Mutating a nanobody against bacterial methionine--tRNA ligase

The target, from bacterial methionine--tRNA ligase: METITYDDFAKLNIRIGTIVSVETIEGADKLLKLMVDVGEEAPRQILSGIRTFFEDPQELVGKQCPFLINLAPRTIRGLESNGMILAAGDNETFSLLHPAKPLPHGTEVH

The starting nanobody: QVQLQESGGGLVQAGGSLRLSCTTSGRTSTLRALSWFRQAPGEEREFVGAISTRGGSTDYADSVKGRFTISRDNAKNTFYLQMNSLKTEDTAVYYCAAAHPFFFGEPELYDYWGQGTQVTVSS

Predicted complex (target, then binder):
Amino acid sequence: METITYDDFAKLNIRIGTIVSVETIEGADKLLKLMVDVGEEAPRQILSGIRTFFEDPQELVGKQCPFLINLAPRTIRGLESNGMILAAGDNETFSLLHPAKPLPHGTEVH
Amino acid sequence: QVQLQESGGGLVQAGGSLRLSCTTSGRTSTLRALSWFRQAPGEEREFVGAISTRGGSTDYADSVKGRFTISRDNAKNTFYLQMNSLKTEDTAVYYCAAAHPFFFGEPELYDYWGQGTQVTVSS
């Protein structure tokens, strides 16, 4: 197993974000467009490949999850994605992660 | 860096079988998804199937379910696409691909790609 230093970990900016809206994307059956409040002036747009794990993606609105917010932006299907939702598992064991109690938007994960 | 190399393509009659191999090398320990895509002339790359490097779960495009199977041999740093009951519409260049995050199905999310191997299914 390859190890890292704390300096490597410290490069990550992980925040508790609140999902404020969710949209499906035409032609991309596995993607969701999330607007996420991470304590900034306006919500961030983050695209994530988690569509198939939710029969009704609107159930995600209001939930808090950890987000990596200093990932380099990507363009996917012509839409900019500015971060990544952190989750656990794979197709058969997939789970989002939530704080044990509600937290202010943008609370640091360390 | 990660390098991927496909092998095993060729000409096969409809109803036949073929197994493709993808050998991975380089810094592979951080990869989470290993996938096959295909591209027919004049079409966009199409997701065929994927296998997770954690737990080994699989997902397949509807057009190939029940006919194609993905497997891995970690000792050889290789994953495979077993293609059975081949149809002429399966004719394409097949690409293996790999991604650091756990994403299936969207080619723009894959950071590493092989050069492709031609599969031709004749009637």

The site spans a target strand carrying Arg74, Thr75 and Ile76, the adjoining Arg77, and loops bearing Lys30, Leu31, Gly49, Asp90 and Asn91. The nanobody reaches it mainly through CDR3 and CDR2. Numbering is sequential along each chain and follows no antibody scheme.

Every structure here, and every gain, loss or tie in binding, is computed rather than measured. Each mutant is built on and compared with the incumbent, the best design so far.

In CDR3, Phe102 rests against target Asp90 and Asn91. Is the F102L mutant predicted to be a poorer binder than the starting design?

Result: No, an equivalent one in the prediction, and the incumbent stays. Leu102 keeps target Asp90 but lets go of Asn91, while binder Glu106 picks up target Ala28. The aromatic ring appears dispensable.

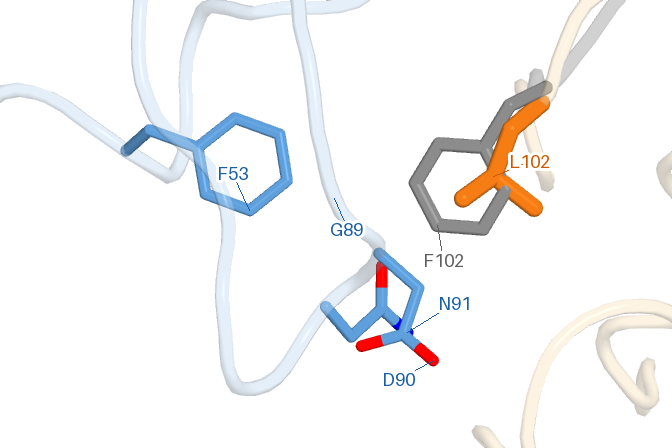
F102L, with the old side chain gray, the new one orange, and target Phe53, Gly89, Asp90 and Asn91 blue. In every panel, a dashed line is a polar contact in that particular model; the description keeps to bonds found in a majority of the models.

Ser57 in CDR2 hydrogen-bonds to target Asp90 and touches Glu92. Glu108 in CDR3 has a backbone hydrogen bond with target Arg74, lies against Ile76 and bonds to the backbone of Arg77. Should S57V/E108W be considered a gain-of-binding mutant?

Result: No, it is predicted to lose binding and is dropped. No reliable bound arrangement emerges. Losing polar side chains may be the cause, but the two mutations cannot be judged separately.

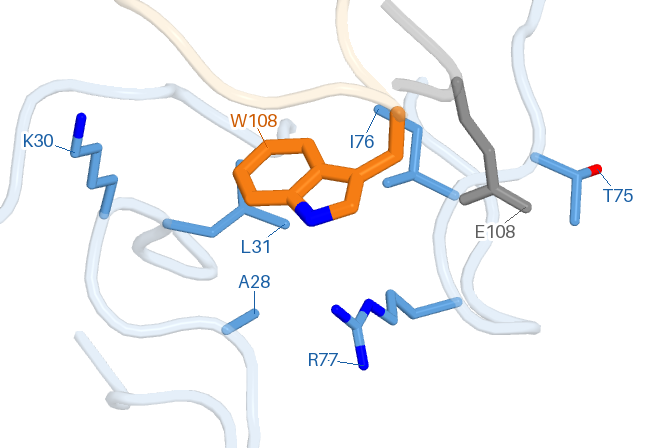
E108W beside target Lys30, Leu31, Ile76 and Arg77.

Leu109 in CDR3 only grazes target Leu31, Arg74 and Ile76. Does L109M improve, impair or maintain binding?

Result: It improves predicted binding, and this mutant becomes the incumbent. Met109 makes a backbone hydrogen bond with target Arg74 and settles against Ile76. Binder Phe103 also reaches target Leu31, though binder Ser57 loses its bond to target Asp90. The flexible, unbranched methionine probably fits the strand more closely.

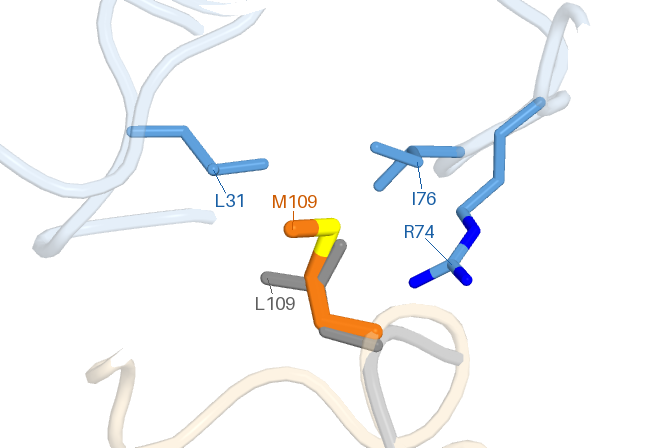
L109M with target Leu31, Arg74 and Ile76.

Thr53 in CDR2 has no lasting contact with the target, and Pro101 in CDR3 just brushes target Met84. What is the binding outcome of T53V/P101V?

Result: A predicted improvement, and both mutations are carried forward. Neither valine adds a contact, and binder Glu108 loses its bond to the target Arg77 backbone. The contacts do not explain the gain or show which mutation supplies it.

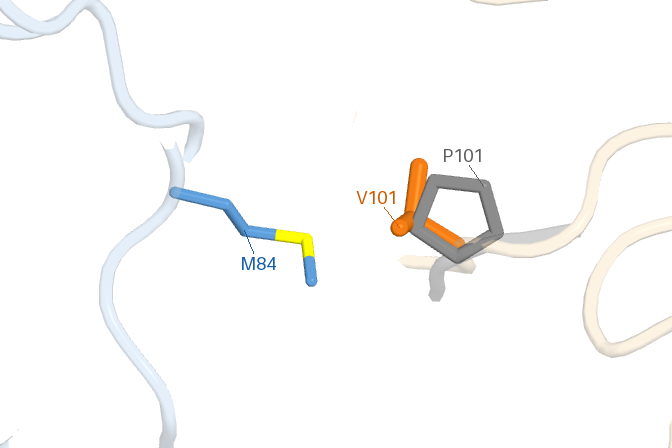
P101V near target Met84.

Binder Glu108 now lies along target Thr75 and Ile76, keeping its backbone bond with Arg74. What happens to binding with E108L?

Result: Modelled binding gets weaker, so Glu108 stays. Leu108 touches target Ile76 and Arg77 but lacks the Arg74 bond. CDR2 gains contacts with target Asp90 and Asn91, while the salt bridge from binder Arg27 to target Glu2 disappears. A nonpolar residue may seat the loop less well between the target's arginines.

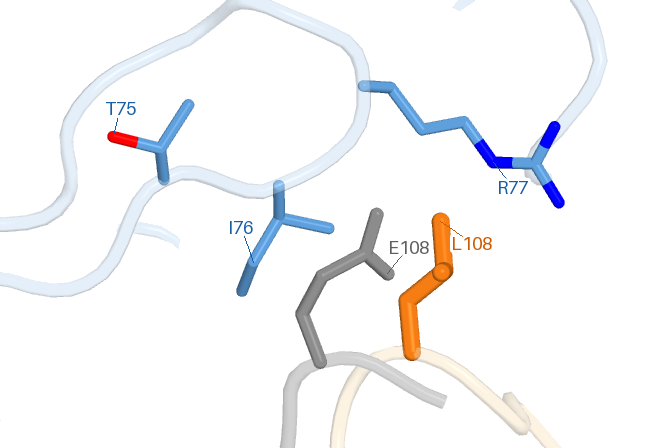
E108L with target Thr75, Ile76 and Arg77.

Asp59 in CDR2 forms a salt bridge with target Lys30. Which word fits the D59Q mutant's binding, stronger or weaker?

Result: Neither; it is computed to be about equal, and Asp59 is retained. Gln59 still leans on target Lys30, suggesting that this charge pair adds little over simple contact.

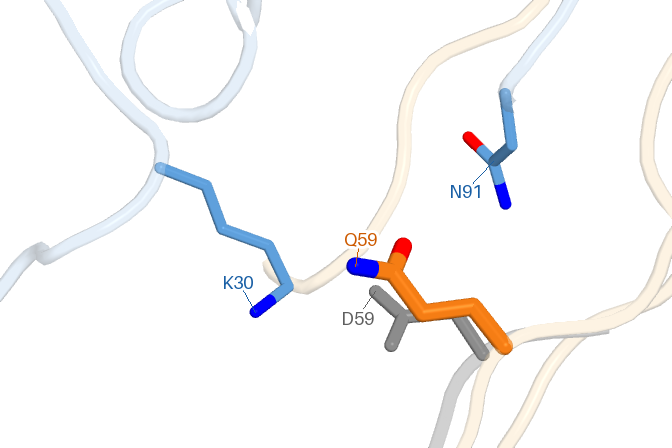
D59Q with target Lys30 and Asn91.

Glu106 in CDR3 nestles against target Leu31, Ile76 and Arg77, forming a salt bridge with the last. Is E106Q a poorer binder than the incumbent?

Result: Yes, it is predicted to be far poorer and is discarded. Gln106 touches target Ala28 and Leu31 and offers Arg77 only a hydrogen bond. Binder Glu108 takes over the salt bridge but loses its backbone bond with target Arg74. Since glutamine is about the size of glutamate, the missing charge is the likely cause.

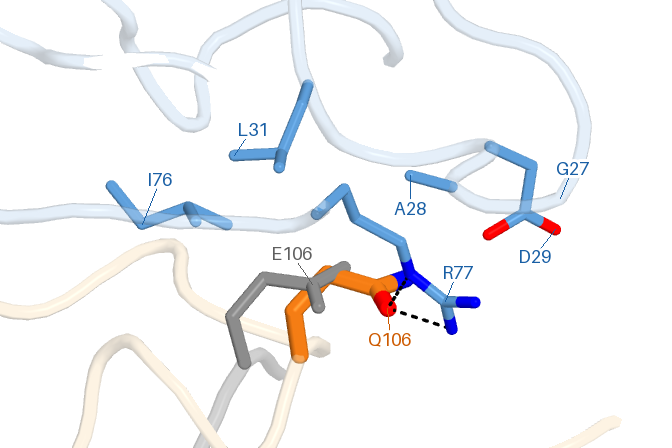
E106Q among target Ala28, Leu31, Ile76 and Arg77.

Aspartate has the charge that binder Glu106 presents to target Arg77, on a side chain one carbon shorter. Should E106D count as a gain-of-binding mutant?

Result: No, predicted binding falls sharply, and Glu106 stays. Asp106 keeps the salt bridge but no longer packs against target Leu31, Ile76 or Arg77, and binder Glu108 slips from target Ile76 toward Arg77. Charge alone seems insufficient without glutamate's reach.

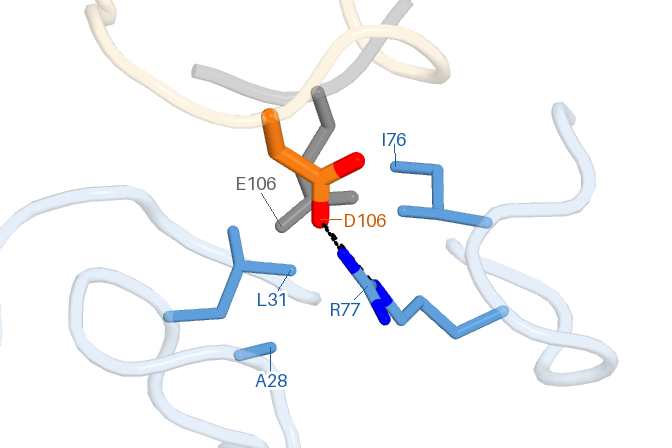
E106D among target Ala28, Leu31, Ile76 and Arg77.

In CDR3, Phe102 touches target Asp90, and Asp111 forms a salt bridge with target Arg74. Would you expect F102S/D111Y to improve, impair or maintain binding?

Result: It is expected to impair binding severely and is set aside. The mutant cannot be placed on the target with confidence. Removing both a hydrophobic side chain and a charge pair could explain this, though the share of each is unknown.

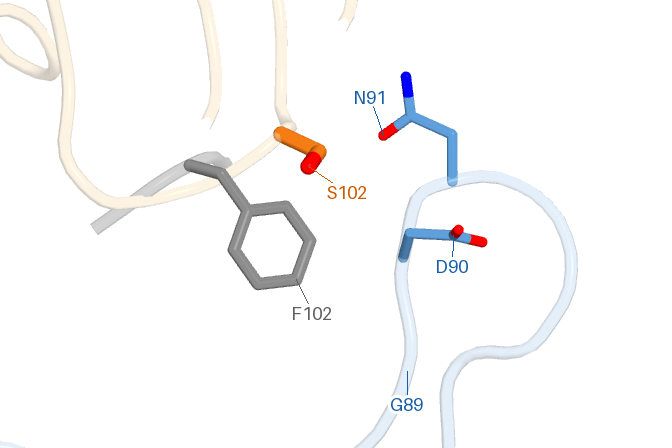
F102S with target Gly89, Asp90 and Asn91.

Phe103 in CDR3 lies over target Gly49. What is the binding outcome of F103V?

Result: A predicted reduction, so Phe103 remains. Val103 finds no stable contact, and among other shifts, binder Glu106 and Glu108 both come off target Ile76. Glycine leaves room for a large side chain, and valine is probably too short to fill it.

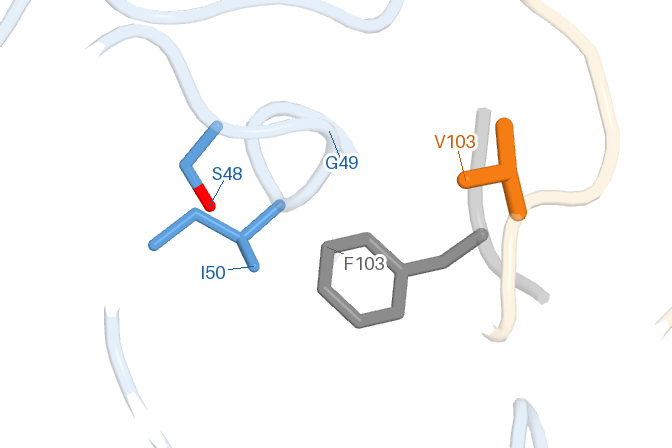
F103V with target Ser48, Gly49 and Ile50.

Binder Glu108 and Met109 both make backbone bonds with target Arg74 and touch Ile76. What happens to binding if we go with E108D/M109L?

Result: It weakens in the model, and the incumbent stands. Asp108 keeps those contacts, leaves target Thr75 and bonds to the Arg77 backbone, whereas Leu109 merely skims the surface. Reversing the earlier L109M gain is the likelier cause.

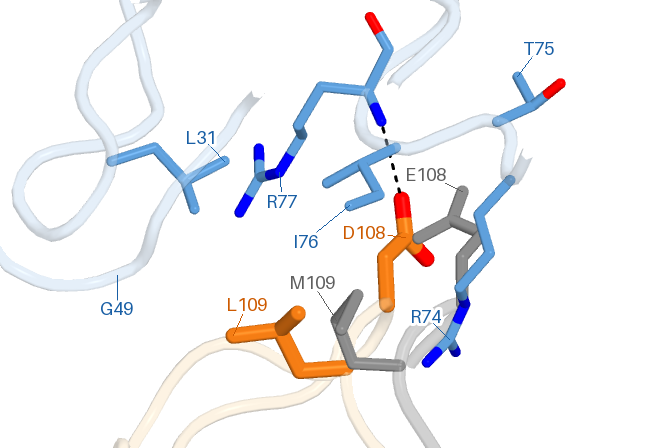
E108D/M109L with target Leu31, Gly49 and Arg74 through Arg77.

Binder Phe102 sits against target Asp90, and binder Glu108 runs along target Arg74, Thr75 and Ile76. Is binding stronger or weaker for F102W/E108D?

Result: Neither; the prediction is about equal, and the pair is not adopted. Trp102 covers target Asp90 and Asn91, while Asp108 again holds target Arg74, Ile76 and the Arg77 backbone. A shorter acid seems tolerable at 108, unless the two mutations offset each other.

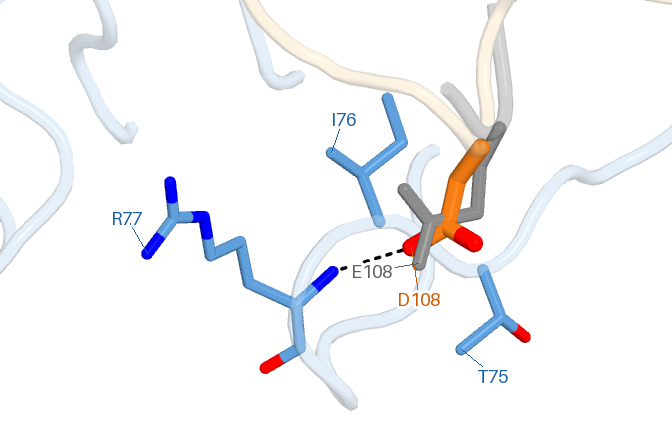
E108D with target Thr75, Ile76 and Arg77.

Binder Phe103 covers target Gly49, while binder Glu108 holds the target strand at Arg74. Is F103W/E108F a poorer binder than the incumbent?

Result: Yes, far poorer by prediction, and it is rejected. The nanobody shifts, with Trp103 meeting target Ile50, Ala87 and Phe94 and Phe108 finding no lasting partner. Binder Glu106 loses its packing against target Leu31, Ile76 and Arg77. One or both bulky rings may push CDR3 out of place.

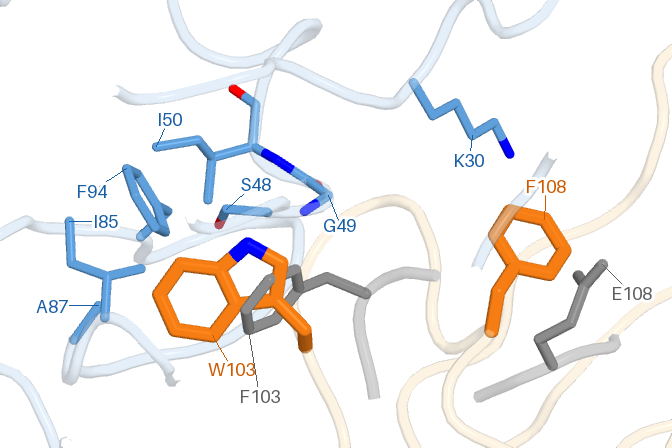
F103W/E108F with target Lys30, Gly49, Ile50, Ala87 and Phe94.

Val101 in CDR3 makes only glancing contact with target Met84. Is V101W likely to improve, impair or maintain binding?

Result: It impairs computed binding, so Val101 is kept. Trp101 does press against target Met84, which leaves the loss unexplained by contacts. Its bulk might strain the loop.

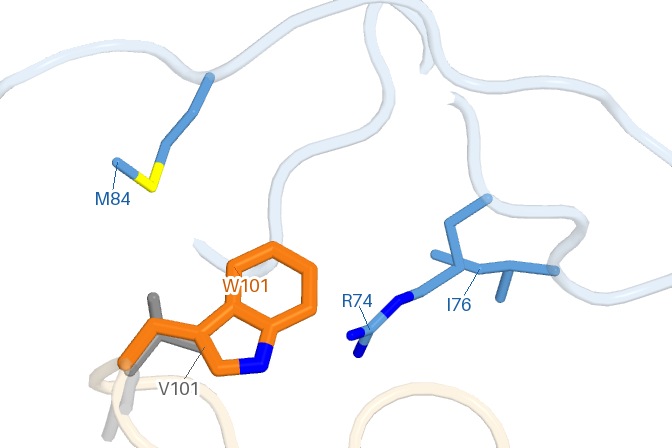
V101W with target Arg74, Ile76 and Met84.

In CDR3, Phe102 contacts target Asp90, and Tyr110 hardly reaches target Arg74. What is the binding outcome of F102L/Y110Q?

Result: A predicted improvement, making this the incumbent. Both new residues touch what the old ones did. Elsewhere, binder Ser52 gains a hydrogen bond to target Asp90, binder Ser57 rests against that same residue, and binder Phe103 reaches target Leu47. The earlier tie for F102L hints at a role for Y110Q, but the background differs and Y110Q is not tested alone.

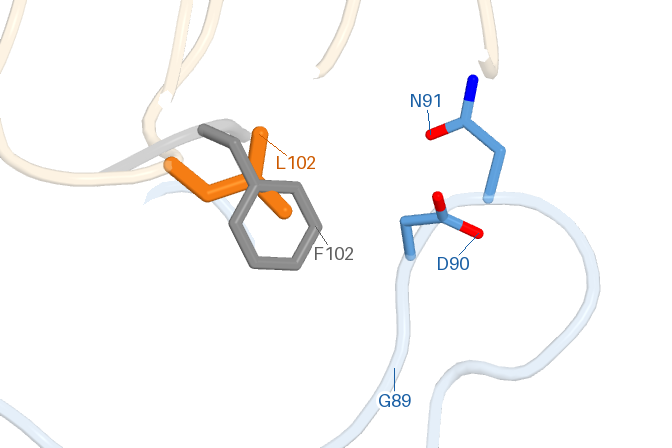
F102L with target Gly89, Asp90 and Asn91.

Arg27 in CDR1 forms a salt bridge with target Glu2, and binder Met109 lies against target Arg74 and Ile76. What happens to binding with R27I/M109E?

Result: Predicted binding gets much weaker, and neither mutation is kept. Ile27 has no stable contact. Glu109 retains the backbone bond with target Arg74 and touches Ile76, but no longer packs against Arg74. CDR2 also loses contacts with target Asp90 and Asn91. The lost salt bridge, a new charge beside the target's nonpolar Ile76, or both could be responsible.

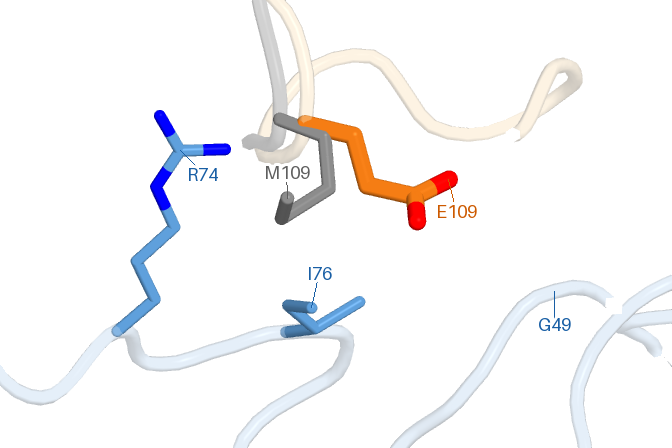
M109E with target Gly49, Arg74 and Ile76.

Binder Asp59 pairs with target Lys30, and binder Glu106 with target Arg77. Should D59G/E106R be considered a gain-of-binding mutant?

Result: No, it is predicted to lose binding heavily, and the incumbent stays. No dependable structure of the complex is found. Arg106 would plausibly repel target Arg77, in keeping with the other losses at 106, though Gly59 may contribute.

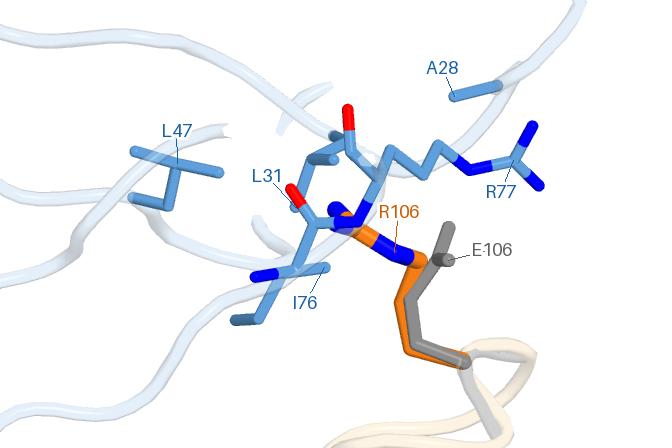
E106R laid onto the earlier design's pose, with target Ala28, Leu31, Leu47, Ile76 and Arg77.

The best design overall carries T53V/P101V/F102L/L109M/Y110Q. It is predicted to bind far better than the starting nanobody, with a confidently modelled interface.

Its sequence: QVQLQESGGGLVQAGGSLRLSCTTSGRTSTLRALSWFRQAPGEEREFVGAISVRGGSTDYADSVKGRFTISRDNAKNTFYLQMNSLKTEDTAVYYCAAAHVLFFGEPEMQDYWGQGTQVTVSS

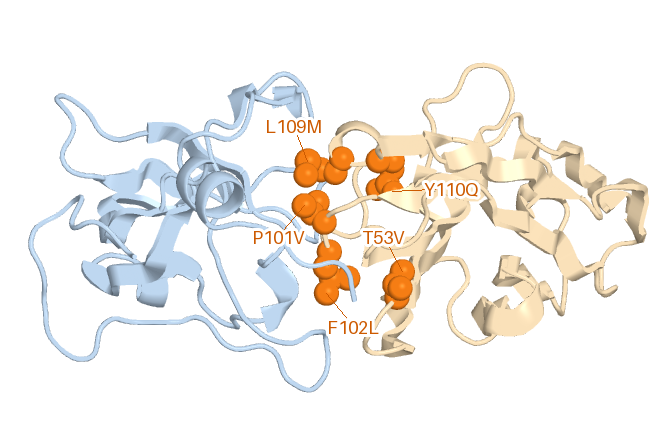
The whole final complex, with the target pale blue, the binder pale orange and side chains that differ from the start as orange spheres.

What does this target want from a binder? The predictions favor an acidic CDR3 fitted closely to the target stretch from Arg74 to Arg77. Binder position 106 calls for glutamate, which supplies both a charge for target Arg77 and the length to reach Leu31 and Ile76. They also favor an acid at binder position 108 and methionine at 109, each with a backbone bond to target Arg74, and phenylalanine at 103 over target Gly49. Binder Asp111 and Arg27 make salt bridges that seem worth keeping, although neither is mutated alone.

There is more freedom at binder position 102, where large hydrophobic side chains appear acceptable, and at 59, which tolerates glutamine. Binder Val53 with Val101, and Leu102 with Gln110, are favored as pairs. The predictions argue against shortening, neutralizing or reversing the charge of binder Glu106, putting a hydrophobic residue at 108, shrinking Phe103 to valine, or placing tryptophan at 101.